The chemical problem on this cyanobacterial (Cyanophyceae) glycosyltransferase is to cover a largely hydrophobic, mostly helical surface while accommodating the polar side chains and lysines scattered through it. All structures and binding outcomes here are computed, not measured.

Target sequence: MKILVASHTYIVDLNCEKFEALAKLEPNIEVTIIVPKKWKPGGVQNKIVETKPRQEGNFRVVPISNFSQNNQGLLTFGSDIIKLLNNFRPQIIQVEQGVKSFAYAQLITLNKLLNLQAKNVFLPGGIFPINLNFLFLI

Starting minibinder, 75 residues: QLGGMTFEELRRKYPEAFELFWENFSAFDLPPEELEEMIVGLFARMMTPTFLAILEARREQRERERREREREREQ

The two are predicted to dock like this:
Amino acid sequence: MKILVASHTYIVDLNCEKFEALAKLEPNIEVTIIVPKKWKPGGVQNKIVETKPRQEGNFRVVPISNFSQNNQGLLTFGSDIIKLLNNFRPQIIQVEQGVKSFAYAQLITLNKLLNLQAKNVFLPGGIFPINLNFLFLI
Amino acid sequence: QLGGMTFEELRRKYPEAFELFWENFSAFDLPPEELEEMIVGLFARMMTPTFLAILEARREQRERERREREREREQ
Repeated sequence: MKILVASHTYIVDLNCEKFEALAKLEPNIEVTIIVPKKWKPGGVQNKIVETKPRQEGNFRVVPISNFSQNNQGLLTFGSDIIKLLNNFRPQIIQVEQGVKSFAYAQLITLNKLLNLQAKNVFLPGGIFPINLNFLFLI
Repeated sequence: QLGGMTFEELRRKYPEAFELFWENFSAFDLPPEELEEMIVGLFARMMTPTFLAILEARREQRERERREREREREQ
């Protein structure tokens, strides 16, 4: 089973731990997390974060070129998203940006246009981790 | 290398792809001119030989489906 997760929040490695644990527990589940290549998080640390790709077995974080570096509602992914989606072809696309985000609209459109036939899962702001029982019910 | 198509060129050549983007992005309540500019910008940022090949394959599939519907109605 191939799962794509999209959110700017996964530029922070600690936030990825739930998906890393899932991938170790379920070796037949492939998890690809896409994040903006350059992102300016708010709050106390007000500098641009450049995320590097990383992979361990069936888990990876893939930075994709992006437009808007600081507004999660306006975030969209550039040219690398097409090749990634076409090659990976996920069964599940989980977007943790909100239903009124440009990234969500982009990914549901590409799901149809590339004929991925993926199930779209929406989680607001990445608050709720993926539940193993939910994944097996899909 | 594959950028630079105008809104009218993209809409004329790939109407299905434009309609899908228009449908899903119209929920943001943008003025039509801003929605058009956003869609053209997205195409430009996503345009690669791979994306172009996907667009052409969709165009051919839609034409095949149209011809099949015409045959069914002409019986």

The binder meets the target with helices 2, 3 and 4. Each candidate makes substitutions in the current lead, initially the starting binder, and is compared with it.

N24V+L42V+R45K changes helices 2 and 3. N24 touches target I108 and hydrogen-bonds to T109, L42 rests on target T76, and R45 lies against target F67 while hydrogen-bonding to T76 and, backbone to backbone, S79. This candidate ranks far worse and has no reliable pose. Lost side-chain hydrogen bonds may contribute, since valine cannot make them and lysine offers different geometry.

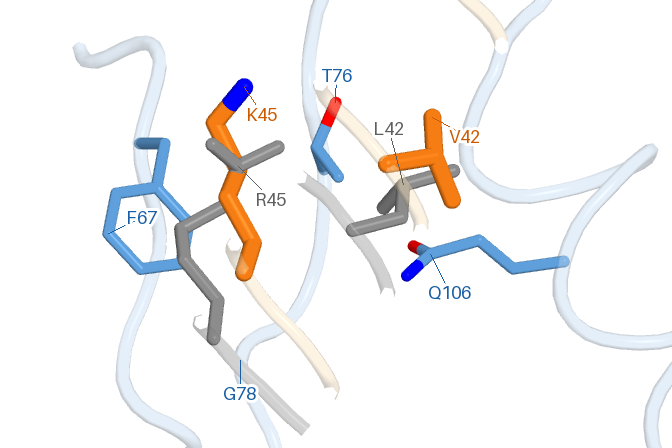
R45K and L42V are shown near target F67, T76 and Q106, with old side chains gray, new ones orange and target residues blue. The close-ups each come from a single predicted structure, whose polar contacts are dashed; the discussion ignores those that don't recur across predictions.

In A17E+F28W+R58K, the original A17 and R58 both touch target L113, with R58 also bonding to the K112 backbone, while F28 covers target K100, S101, F102 and A105. Predicted binding is far worse, and the binder's placement is uncertain. Putting a carboxylate beside a leucine is one plausible cost.

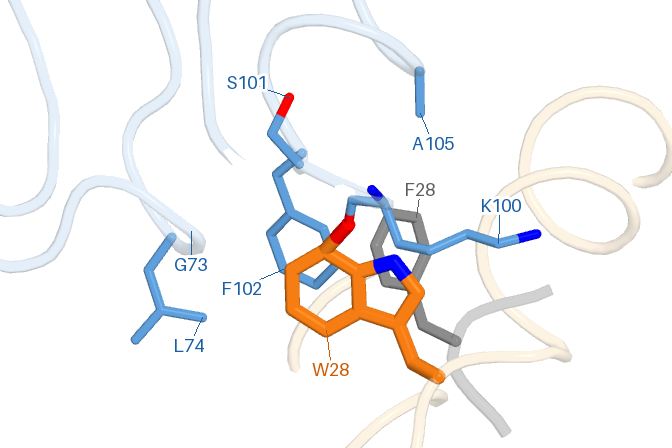
F28W is shown with target K100, S101, F102 and A105.

N24V+R58D replaces the side chains that hydrogen-bond to target T109 and the K112 backbone. It ranks far worse, without a dependable model of the complex. Neither new side chain normally donates a hydrogen bond, which may matter.

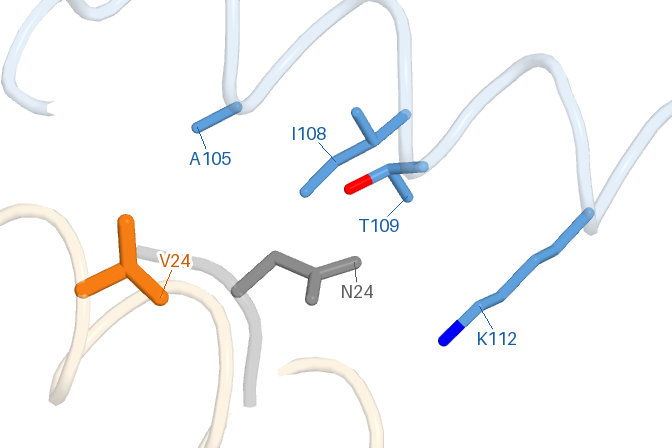
N24V, overlaid on the earlier pose, sits beside target I108, T109 and K112.

F25L+I54V trims two hydrophobic residues: F25, against target F102, A105 and Q106, and I54, against target L114. The pair is predicted to bind worse. L25 no longer reaches target Q106, while V54 touches both L113 and L114, and target A105 trades its contact with binder F28 for one with N24. Thinner packing around position 25 is a possible cause.

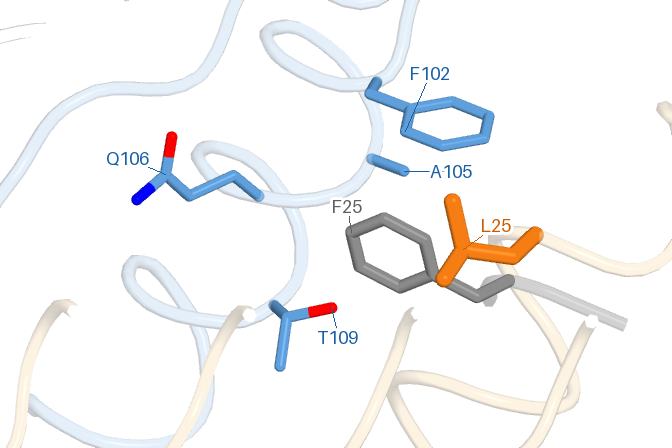
F25L appears with target F102, A105 and Q106.

F51I+L55M+R58Y alters three helix 4 residues around target L113. F51 bridges it and target I82, L55 only grazes it, and R58 touches it while bonding to the neighboring backbone. The ranking is far worse. No trustworthy pose emerges, so contacts cannot identify the cause.

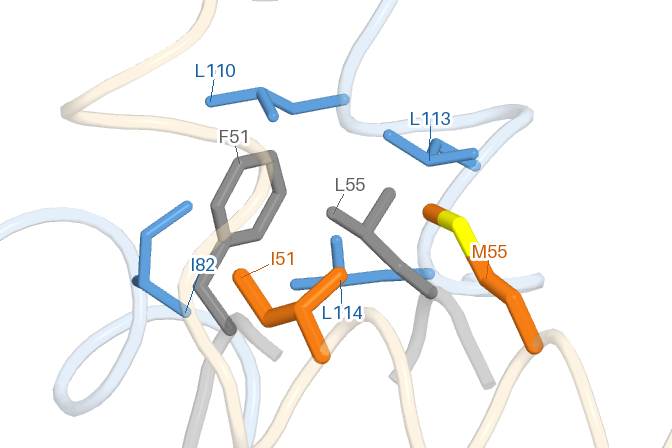
F51I and L55M are laid onto the earlier pose near target I82, L110 and L113.

L20E+L42E+F51I replaces L20, which lies against target K112 and L113, along with L42 at target T76 and F51 at target I82 and L113. It is predicted to bind far worse and cannot be placed with confidence. Partly burying two carboxylates where leucines sat would probably be expensive.

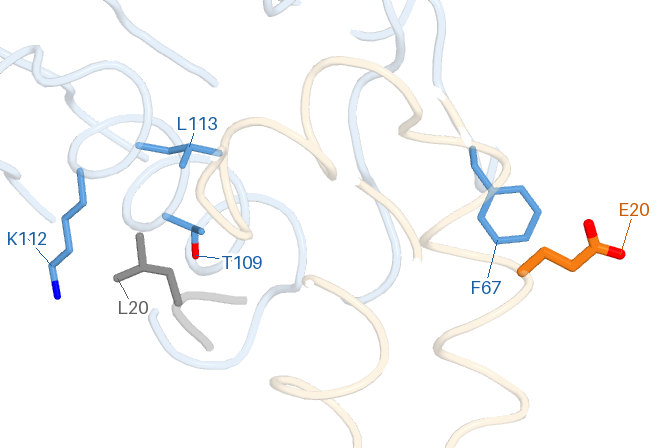
L20E is overlaid on the earlier pose beside target T109, K112 and L113.

R45A+Q75N removes the side chain that engages target F67 and T76 and changes the binder's terminal residue, which has no steady contact. This one ranks worse. A45 retains only the backbone hydrogen bond to target S79, and N75 stays uninvolved, so the missing arginine side chain is the likelier cause.

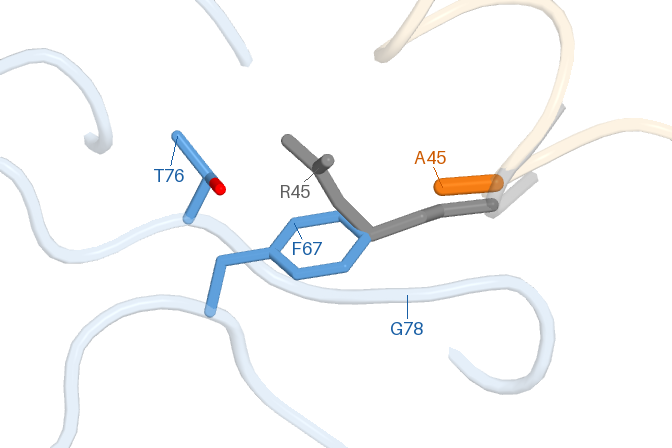
R45A is drawn with target F67, T76 and G78.

F25P+F28Y+R45N changes both phenylalanines that meet target F102, plus the arginine at target F67 and T76. The result ranks far worse, with the pose unresolved. Proline may distort helix 2, though its effect is not isolated.

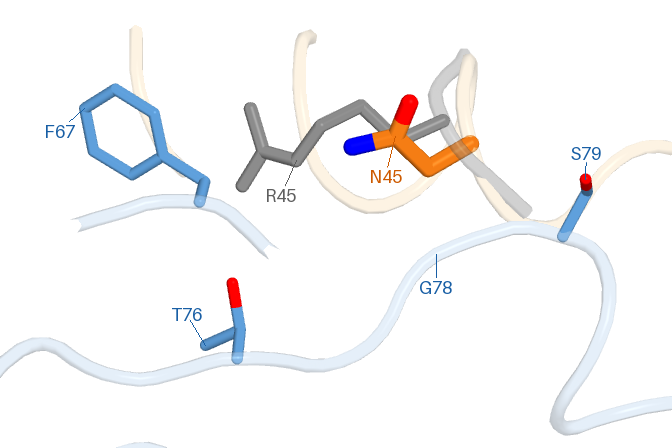
R45N, placed on the earlier pose, appears with target F67, T76 and S79.

F25Y+R45E+F51Y adds hydroxyls to the rings facing target F102 and I82, respectively, and reverses the charge beside target F67. Modelled binding is far worse, and no clear pose results. Buried hydroxyls or the loss of arginine's contacts could be responsible.

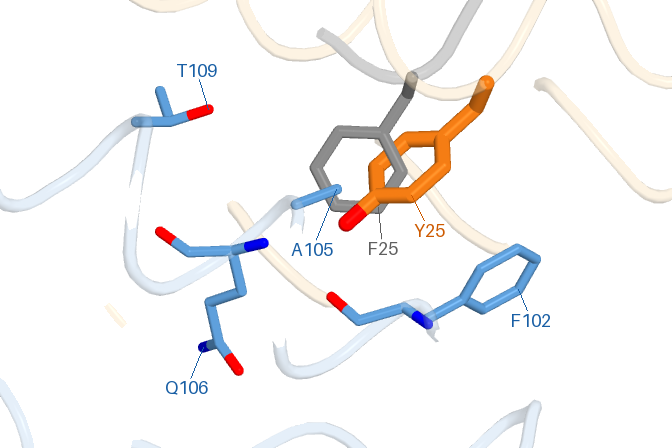
F25Y is superimposed on the earlier pose among target F102, A105 and Q106.

F28W+F51W enlarges the ring over target K100 to F102 and A105, and the ring between target I82 and L113. The candidate ranks far worse and lacks a convincing pose. Both positions remain aromatic, suggesting that size or shape matters at one or both.

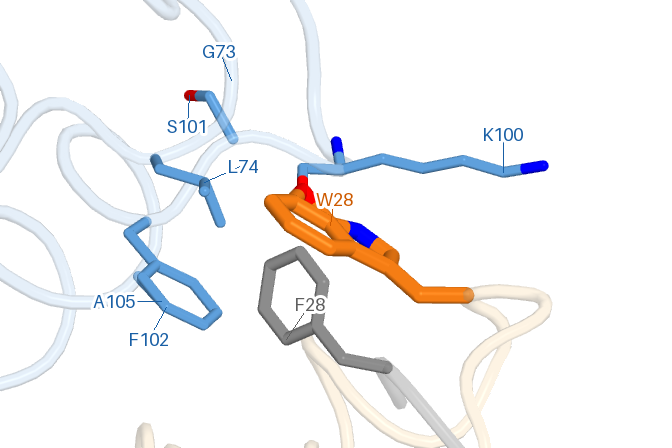
F28W appears near target L74, K100, F102 and A105.

E16F+N24D changes two helix 2 residues: E16, which has no stable contact, and N24, at target I108 and T109. It ranks better and becomes the current lead. F16 reaches target L113, while D24 gives up I108, keeps the T109 hydrogen bond and forms a salt bridge with target K112. The charge pairing, the added hydrophobic contact or both may account for the gain.

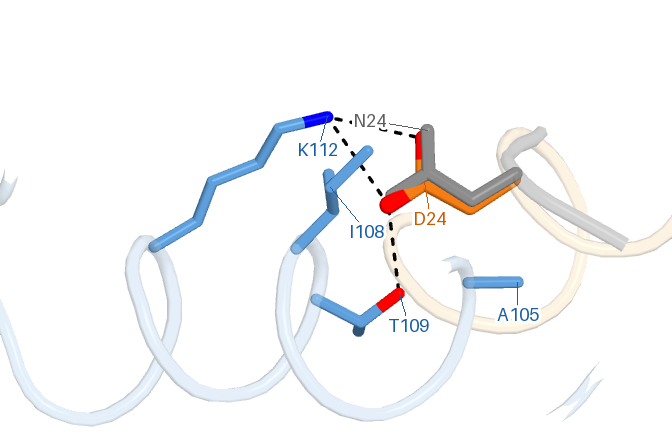
N24D is shown beside target I108, T109 and K112.

With E16F+N24D carried forward, L20T+R58V replaces the leucine against target K112 and L113 and the arginine now bonded to the target's L113 backbone. Predicted binding is far worse, with no reliable placement. Valine cannot supply that side-chain bond, and both β-branched replacements may weaken their helices.

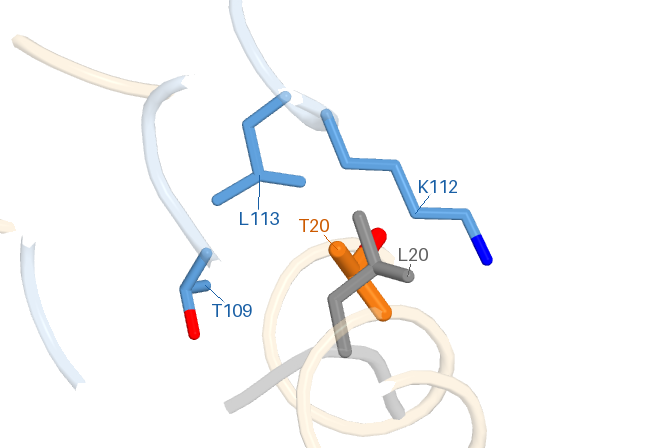
L20T is drawn with target T109, K112 and L113.

A17D+T48H changes the alanine touching target L113 and the loop threonine touching target S79. It ranks far worse, leaving the binding geometry uncertain. As with A17E, an acid may be poorly suited to this spot, but neither is tested alone.

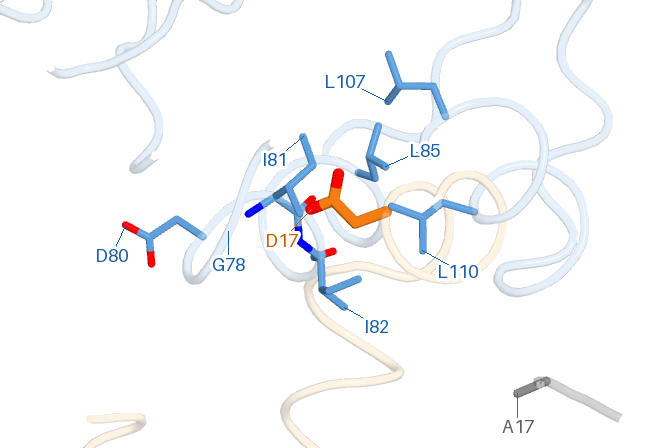
A17D is overlaid on the earlier pose, with target D80, I81, I82 and L110 among the residues drawn.

F16M+R45E swaps the ring on target L113 and the arginine at target F67 and T76. This candidate is predicted to bind far worse and yields no credible pose. Glutamate probably cannot reproduce arginine's packing and hydrogen bond donation, although M16 could contribute.

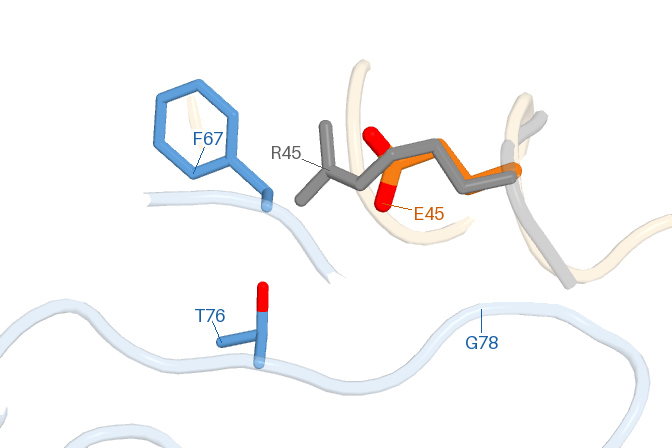
R45E appears beside target F67, T76 and G78.

L20V+R45Y shortens the side chain at target K112 and L113 and puts a ring in place of the arginine at target F67 and T76. It ranks far worse. V20 keeps its partners and adds target T109, while Y45 touches target F67 and T76 to G78 and bonds to the N66 and F67 backbones. Binder F21 and D24 gain contacts too. However, the hydrogen bonds to target T76 and S79 disappear, F25 loses target F102, and M46 loses target I81 and I82. Those losses may outweigh the gains.

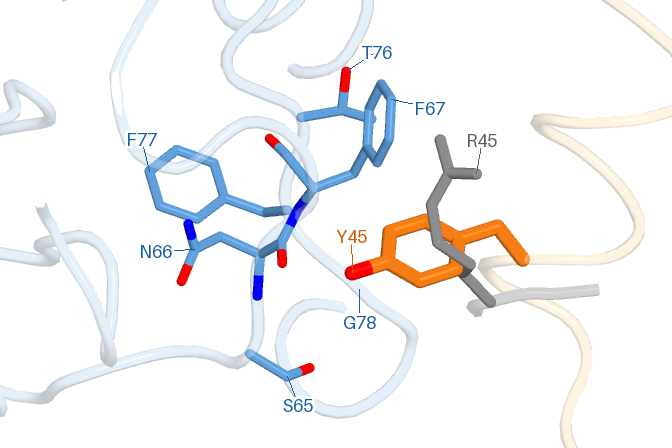
R45Y is shown with target N66, F67, T76 and F77.

F16W+F21T+I54V alters the residues touching target L113, target T109 and L110, and target L114, respectively. The combination ranks far worse, and its pose is doubtful. Replacing F21 with a small polar residue may leave a gap in the interface.

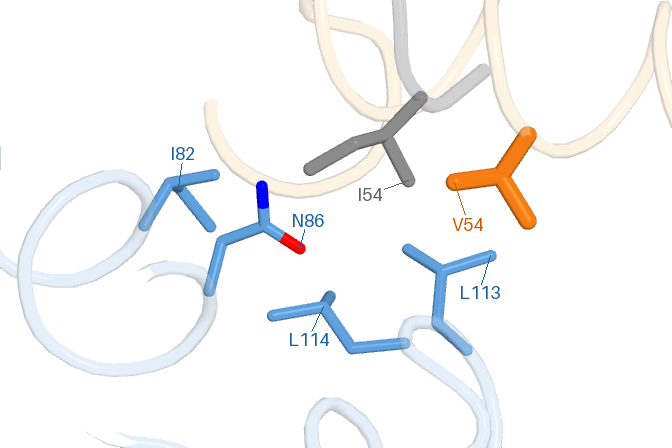
I54V is laid onto the earlier pose near target I82, L113 and L114.

In T48S+T50M+R59E, the original T48 rests on target S79, T50 only brushes target I82 and K83, and R59 has no steady partner. This candidate ranks better and becomes the current lead. M50 packs against target I82 and K83, while S48 makes only slight contact with S79. Binder M46 gains target Q106 and loses I81, and F16 and A17 both lose target L113. Methionine's longer hydrophobic reach is a plausible explanation, though the substitutions are not separated.

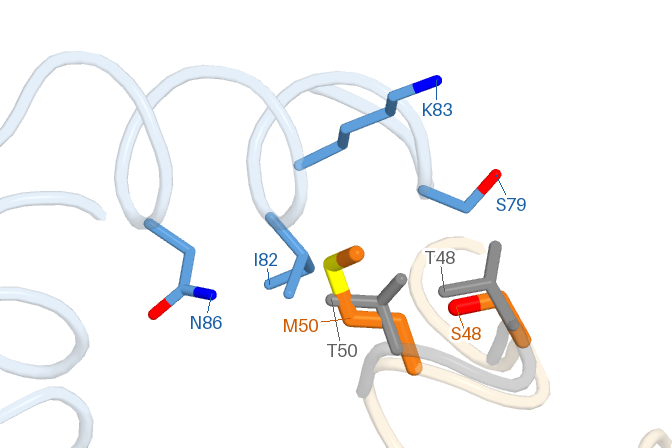
T50M and T48S are shown with target S79, I82 and K83.

The best design overall carries E16F+N24D+T48S+T50M+R59E. It ranks far better than the start, and its interface is confidently predicted.

Its sequence: QLGGMTFEELRRKYPFAFELFWEDFSAFDLPPEELEEMIVGLFARMMSPMFLAILEAREEQRERERREREREREQ

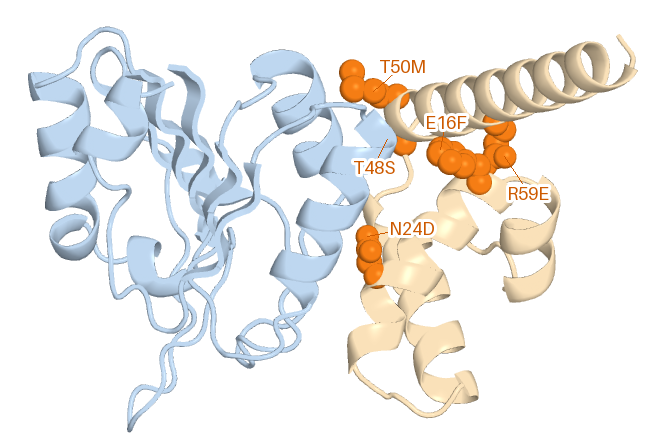
The whole complex shows the target in pale blue and the binder in pale orange, with side chains changed from the start as orange spheres.

For this target, the predictions favor closely fitted hydrophobic packing with a few well-placed polar groups. On binder helix 2, that means phenylalanines at 25 and 28 around target F102, F21 on target T109, leucine at 20 against target K112 and L113, and aspartate at 24 to engage target T109 and K112. On helix 3, M38, L42 and M46 supply nonpolar surface, while arginine at 45 both packs against target F67 and bonds to T76. On helix 4, methionine at 50 and phenylalanine at 51 cover target I82, I54 meets target L114, and arginine at 58 bonds to the target backbone at K112 and L113.

The predictions disfavor combinations that put acids at binder positions 17, 20 or 42, resize or hydroxylate the original interface phenylalanines, or replace R45 or R58. Every candidate changes several residues, so each single-position preference remains an inference.